# Reading a minibinder interface on ComFB

The target is the bacterial competence protein ComFB.

Target sequence: MEIHNYMEEAVKEVLDGILSQREDVCKCDVCRSDMMAWALNRLPSKYVATQKGRVYTKLDEINIQFKTDIIKEVVRAVEYVKDKPRH

The site is mostly helical. It offers nonpolar side chains (V14, I18, I64, I71 and V75) alongside charged ones such as E13, R22, K67 and K72. The starting minibinder, 84 residues long, meets it with two helices and the loop between them.

Starting binder: NSAVRRFQRRLLRLLRREIRYLEEVPGVPVSTFNYAMDQLQNIFIDYVLRVGRRENFSRREIRSLIRLVRREIRRAKEEYRRRQ

Co-folded model of the target and the binder:
């Protein structure tokens, strides 16, 4: 599994979880795609550099930060797209 | 056990940092923040379990660390709700 494929799956899972609890956010295919794209565009460059310099103890912290950053960028994407729908 | 105490200090420092990181996202309703905190709790419980196995922490020590994670998450949810 490539990092981008894993990231796409993880972002989708978190996004679906958040959207299932929100009635004030448009969930059409366009808005979902925008939320996905916005979050994914902010994630990949952050983790390419991190993977190069691994140390055993640092791997645990990198994993935590990686998973937390997915949550944060999806949360940010939802709020951003909610305020600026293309439709 | 000094290894457990060192890990506990590191654990709480990391957890509080990640909580603060999520608290700073503007405009997030309580329901979404609570969902994010539940996901963060699961991430940190898994971390405790992995380190506990690797460092051979006792079951009592692992339970205590998990309780601390859950307490920090509960406090974060309560504080966020209160500030809304």
């Amino acid at each position: 599994m490539e990092i981008h494929n894993y990231m796409e799956e993880a972002v989708k899972e978190v996004l679906d979880g958040i959207l299932s609890q929100r009635e004030d956010v448009c969930k059409c295919d366009v808005c979902r795609s925008d939320m996905m794209a916005w979050a994914l565009n902010r994630l990949p460059s952050k983790y390419v550099a991190t993977q190069k310099g691994r140390v055993y103890t640092k791997l645990d912290e990198i994993n935590i930060q990686f998973k937390t950053d997915i949550i944060k960028e999806v949360v940010r994407a939802v709020e951003y797209v909610k305020d600026k729908p293309r439709h | 056990n000094s290894a457990v105490r060192r890990f506990q200090r590191r654990l709480l420092r990391l957890l509080r940092r990640e909580i603060r990181y999520l608290e700073e996202v503007p405009g997030v309703p309580v329901s979404t923040f609570n969902y994010a905190m539940d996901q963060l709790q699961n991430i940190f419980i898994d971390y405790v379990l992995r380190v506990g196995r690797r460092e051979n922490f006792s079951r009592r020590e692992i339970r205590s660390l998990i309780r601390l994670v859950r307490r920090e998450i509960r406090r974060a949810k309560e504080e966020y709700r209160r500030r809304q």

All structures and binding effects here, however plausible, are computed rather than measured. Each candidate is compared with the parent sequence, the best design so far. Residues belong to the binder unless labeled as the target's.

## 1. P26D and I43R

Loop residue P26 grazes target E79, while I43 in helix 2 packs against target I64 and K67. The candidate is predicted to bind worse. D26 finds no steady partner, and R43 gives up target I64 while placing a positive charge near target K67. Lost packing and repulsion are plausible causes.

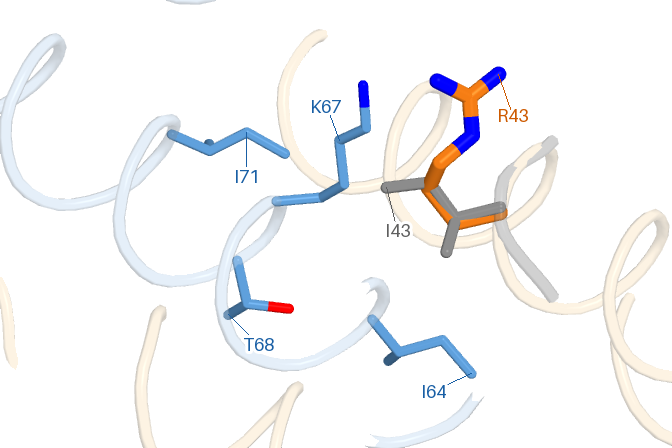
I43R near target I64 and K67, with the old side chain gray, the new one orange and target residues blue. The close-ups each come from a single predicted structure, whose polar contacts are dashed; only those that persist from model to model count as bonds in the text.

## 2. L22Y and P29I

L22 in helix 1 rests on target I71 and K72, and P29 in the loop on target R22. Predicted affinity decreases. Both replacements keep these contacts, and Y22 adds a hydrogen bond to the target K72 backbone, but V25 and V28 lose target V75. A larger ring or the loss of proline may displace the loop.

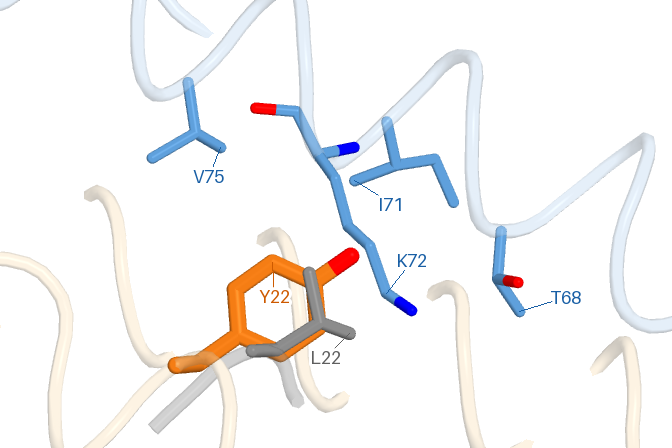
L22Y beside target I71, K72 and V75.

## 3. Y21D and Q39R

Y21 in helix 1 lies against target K72, and Q39 in helix 2 against target I71. This pair comes out ahead in the prediction and is carried into the parent sequence. Both contacts survive, while D21 forms a salt bridge with target K72, and R39 forms one with target E13 and reaches target V14. Complementary charges probably help, though neither mutation can be credited alone.

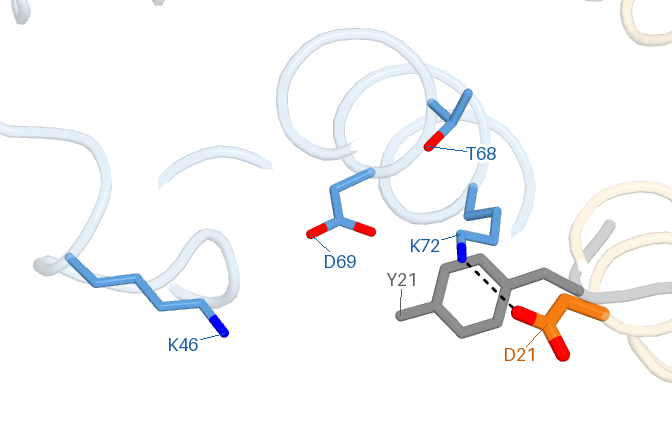
Y21D with target T68, D69 and K72.

## 4. S31K and R54E

In helix 2, S31 brushes target Q21 and R22, and R54 makes a salt bridge with target D60. Predicted affinity is essentially unchanged, so the parent sequence stays. K31 remains peripheral, and E54 puts a like charge near target D60, suggesting that the original bridge contributes little.

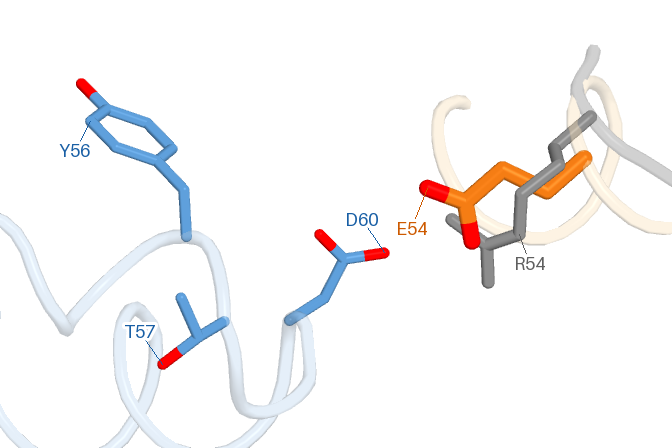
R54E near target Y56, T57 and D60.

## 5. Y35H and V51L

Y35 in helix 2 covers target V14, G17, I18 and Q21, while V51 farther along hardly meets target D60. The pair is computed to be about neutral and is not kept. H35 loses target V14 but holds the rest, and L51 remains marginal. A smaller ring seems adequate at position 35.

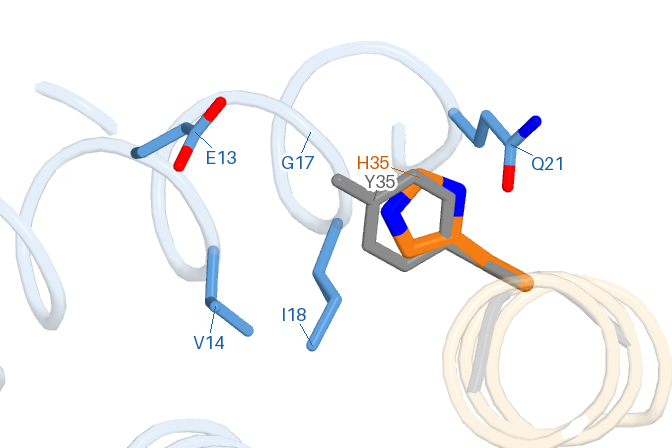
Y35H against target V14, G17, I18 and Q21.

## 6. R17W and R54E

R17 in helix 1 has no steady partner, and R54 pairs with target D60. The candidate draws level in the prediction, leaving the parent sequence in place. W17 only skims target Q65 and K72, and E54 makes no lasting contact. Again the bridge looks dispensable.

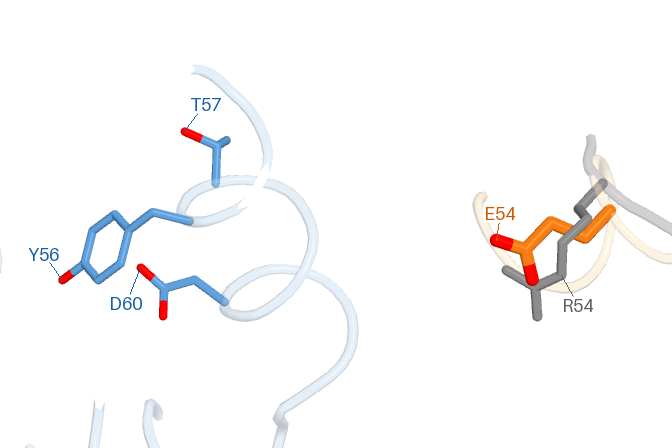
R54E beside target T57 and D60.

## 7. G27R and T32Q

G27 in the loop makes glancing contact with target E79. T32 in helix 2 packs on target I18 and V75 and hydrogen-bonds to target R22. The change is computed to be unfavorable. R27 gains a salt bridge with target D83 and Q32 keeps the hydrogen bond, but both Q32 and L22 lose target V75. Compact packing may matter more than the added charge pair.

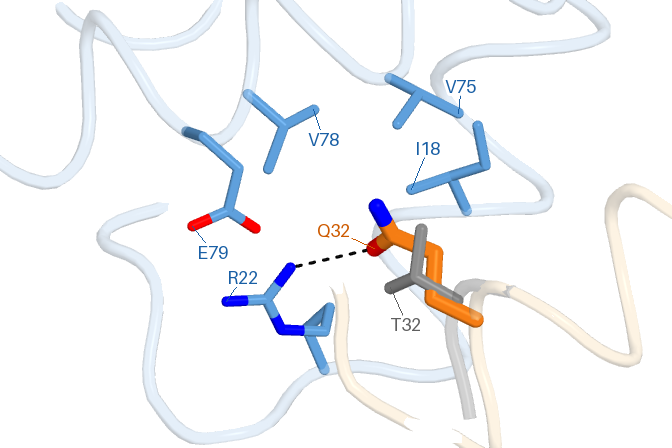
T32Q among target I18, R22 and V75.

## 8. L22Y and S31R

L22 now touches target I71, K72 and V75, while S31 sits at the fringe near target Q21 and R22. The candidate comes out behind in the prediction. Y22 hydrogen-bonds to the target T68 backbone, but it and V25 lose target V75. Since R31 hardly engages and lysine seemed tolerated there, tyrosine is the likelier cause.

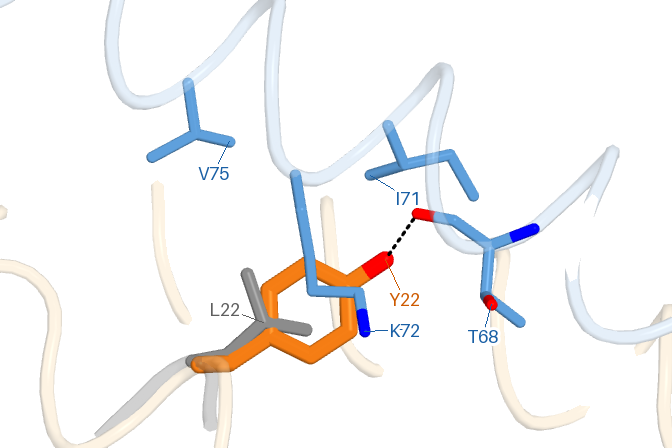
L22Y with target T68, I71, K72 and V75.

## 9. L22W and P29Q

L22 sits on target I71, K72 and V75, and P29 on target R22. Predicted affinity decreases. W22 retains all three partners, and Q29 adds hydrogen bonds to target R22 and D24. However, D21, V25 and T32 lose packing on target K72, V75 and I18, respectively. Extra bulk or an altered loop may unsettle these neighbors.

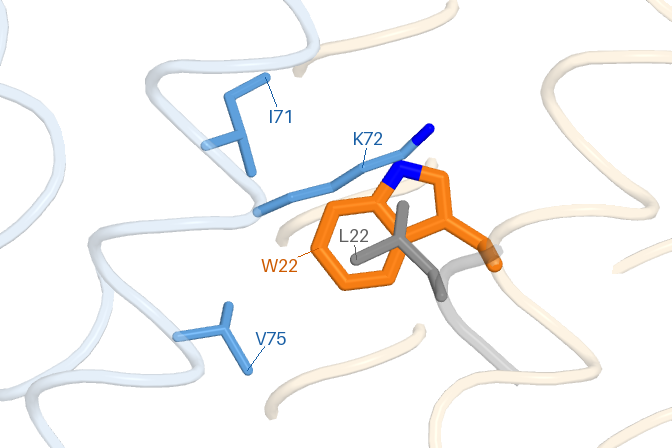
W22, from the L22W mutation, against target I71, K72 and V75.

## 10. P29F and S31G

P29 leans on target R22, and S31 lightly touches target Q21 and R22. This candidate is predicted to bind worse. F29 still meets target R22 and G31 stays marginal, while Y35 loses target Q21. Removing proline and adding glycine could loosen the entry into helix 2.

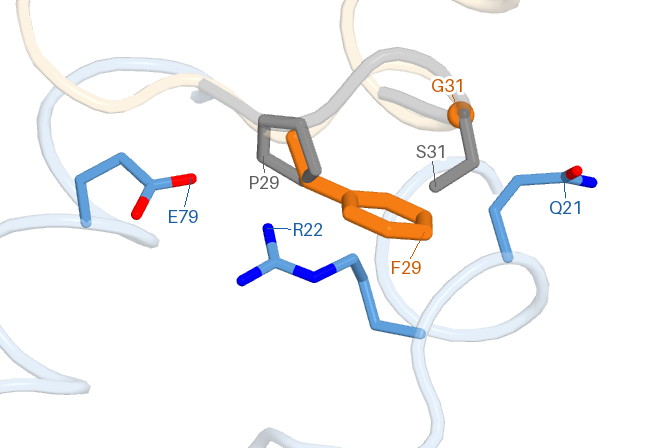
P29F and S31G near target Q21 and R22.

## 11. R39K and L40F

In helix 2, R39 forms a salt bridge with target E13 and packs on target V14 and I71, while L40 contacts target T68. Predicted affinity barely moves, and neither mutation is kept. K39 retains only target I71, whereas F40 spreads across target T68, I71 and K72. Either the ring compensates or the lost bridge is worth little.

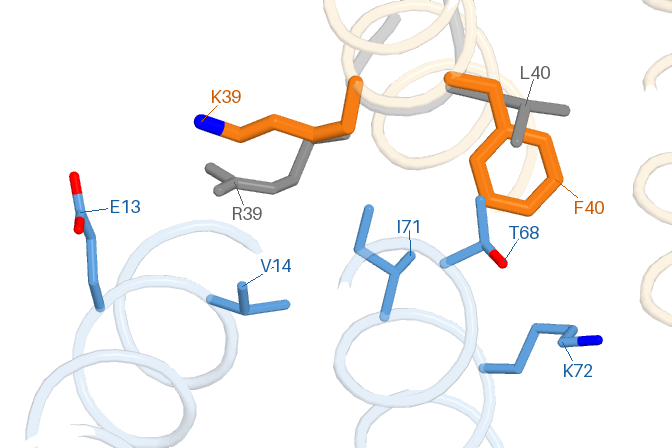
R39K and L40F with target E13, V14, T68, I71 and K72.

## 12. E18N and L40D

E18 in helix 1 hydrogen-bonds to target T68 and forms a salt bridge with target K72. L40 also rests on target T68. The candidate is predicted to bind about as well as the parent sequence, which stays. N18 hydrogen-bonds to both partners, perhaps substituting for the charge pair. D40 makes little contact and L22 loses some packing, so the contacts do not readily explain the tie.

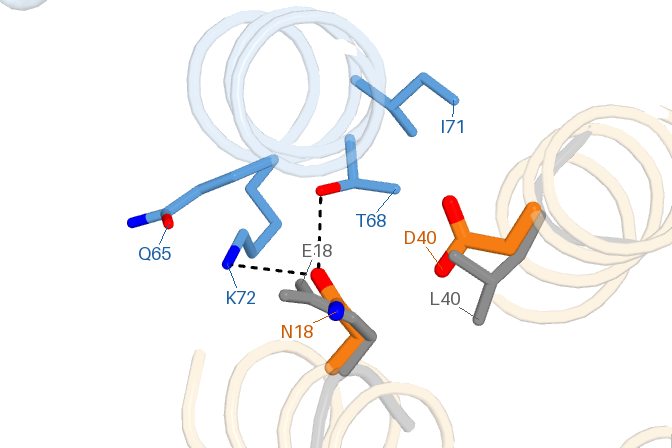
E18N and L40D near target T68, I71 and K72.

## 13. Y47D and R50S

In helix 2, Y47 packs against target D60 and I64, and R50 now only grazes target D60. Predicted affinity increases greatly, and this becomes the parent sequence. D47 keeps target I64, S50 has no steady partner, and the salt bridges from R10 to target E61 and R54 to target D60 disappear. These losses do not explain the gain. Less bulk or less positive charge near target K67 might help, but that is conjecture.

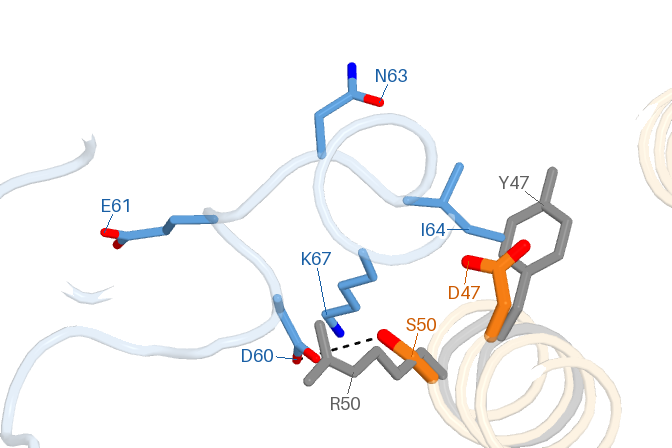
Y47D and R50S near target D60, I64 and K67.

## 14. T32Y and S50K

T32 fits against target I18 and V75 and hydrogen-bonds to target R22, while S50 has no lasting contact. The candidate falls far behind in the prediction. No reliable bound arrangement emerges, so new contacts cannot be assigned. Tyrosine may be too large for position 32, though lysine also restores the positive charge just removed from position 50.

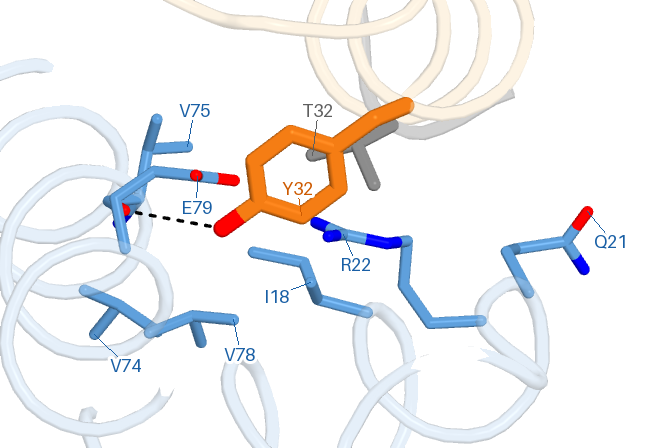
T32Y with target I18, R22 and V75.

## 15. P29R and A36M

P29 contacts target R22, and A36 in helix 2 just reaches target I71 and V75. The pair is computed to be strongly unfavorable. R29 forms a salt bridge with target D24 but sits near the positive target R22. M36 packs on target I71 and V75, while L22 loses target V75 and E18 loses its bridge to target K72. Repulsion and crowding may both contribute.

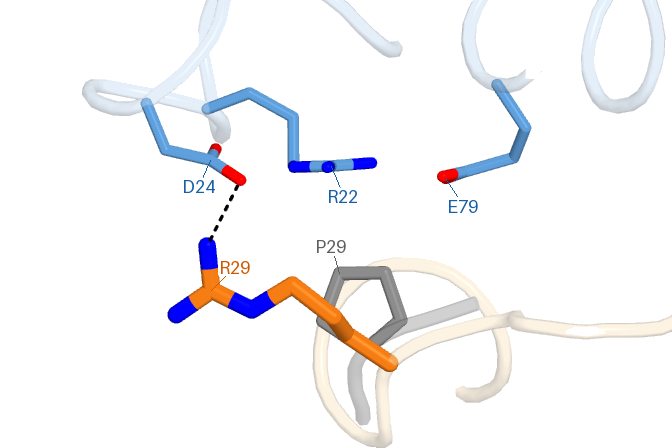
P29R beside target R22 and D24.

## 16. L40A and F44P

In helix 2, L40 packs on target T68 and I71, and F44 on target I64. The candidate is predicted to bind much worse. A40 scarcely reaches its partners, P44 has none, and L22, V28 and Y35 also lose contacts. Because position 40 seemed to tolerate aspartate, the stronger suspect is proline, which disrupts helical hydrogen bonding and here replaces a packing ring.

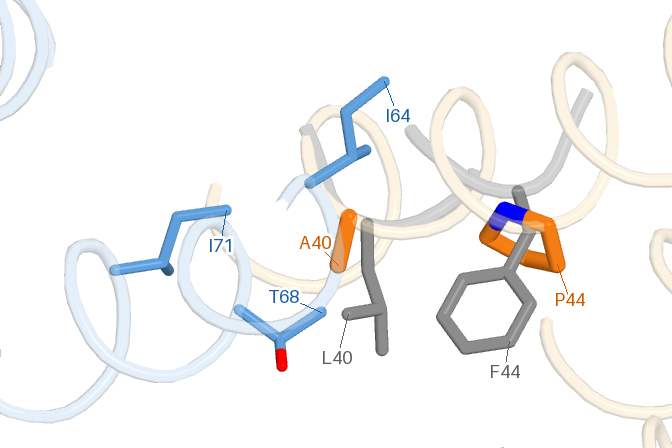
L40A and F44P facing target I64, T68 and I71.

## The resulting design

Candidate 13 is the best overall, carrying Y21D, Q39R, Y47D and R50S. Its interface is modeled with confidence, and it is predicted to bind far better than the start.

Final binder: NSAVRRFQRRLLRLLRREIRDLEEVPGVPVSTFNYAMDRLQNIFIDDVLSVGRRENFSRREIRSLIRLVRREIRRAKEEYRRRQ

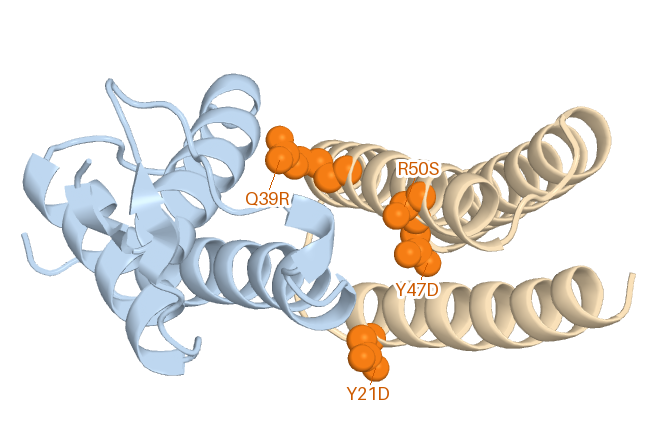
The final complex, with the target pale blue, the binder pale orange and side chains that differ from the start as orange spheres.

## What ComFB wants from a binder

Every mutation was tested in a pair, so preferences at single positions are inferences.

The predictions favor close nonpolar packing: leucine at 22 against target I71 and V75, compact threonine at 32 between target I18 and V75, and I43 and F44 over target I64. Proline at 29 and a small residue at 36 appear to preserve this fit. Position 35 accepts tyrosine or histidine over target I18, and position 40 is fairly permissive.

Around this core, they favor aspartate at 21 and a hydrogen-bond acceptor at 18 facing target K72, with a positive side chain at 39, where arginine reaches target E13. The largest predicted gain comes with the shorter D47 and S50 together, while the salt bridge from position 54 appears unnecessary.

The predictions disfavor aromatic rings at 22, larger side chains at 32, replacing P29, proline within helix 2, and positive charges directed at target R22 or K67. An added hydrogen bond or salt bridge often fails to raise predicted affinity when packing around target V75 is lost.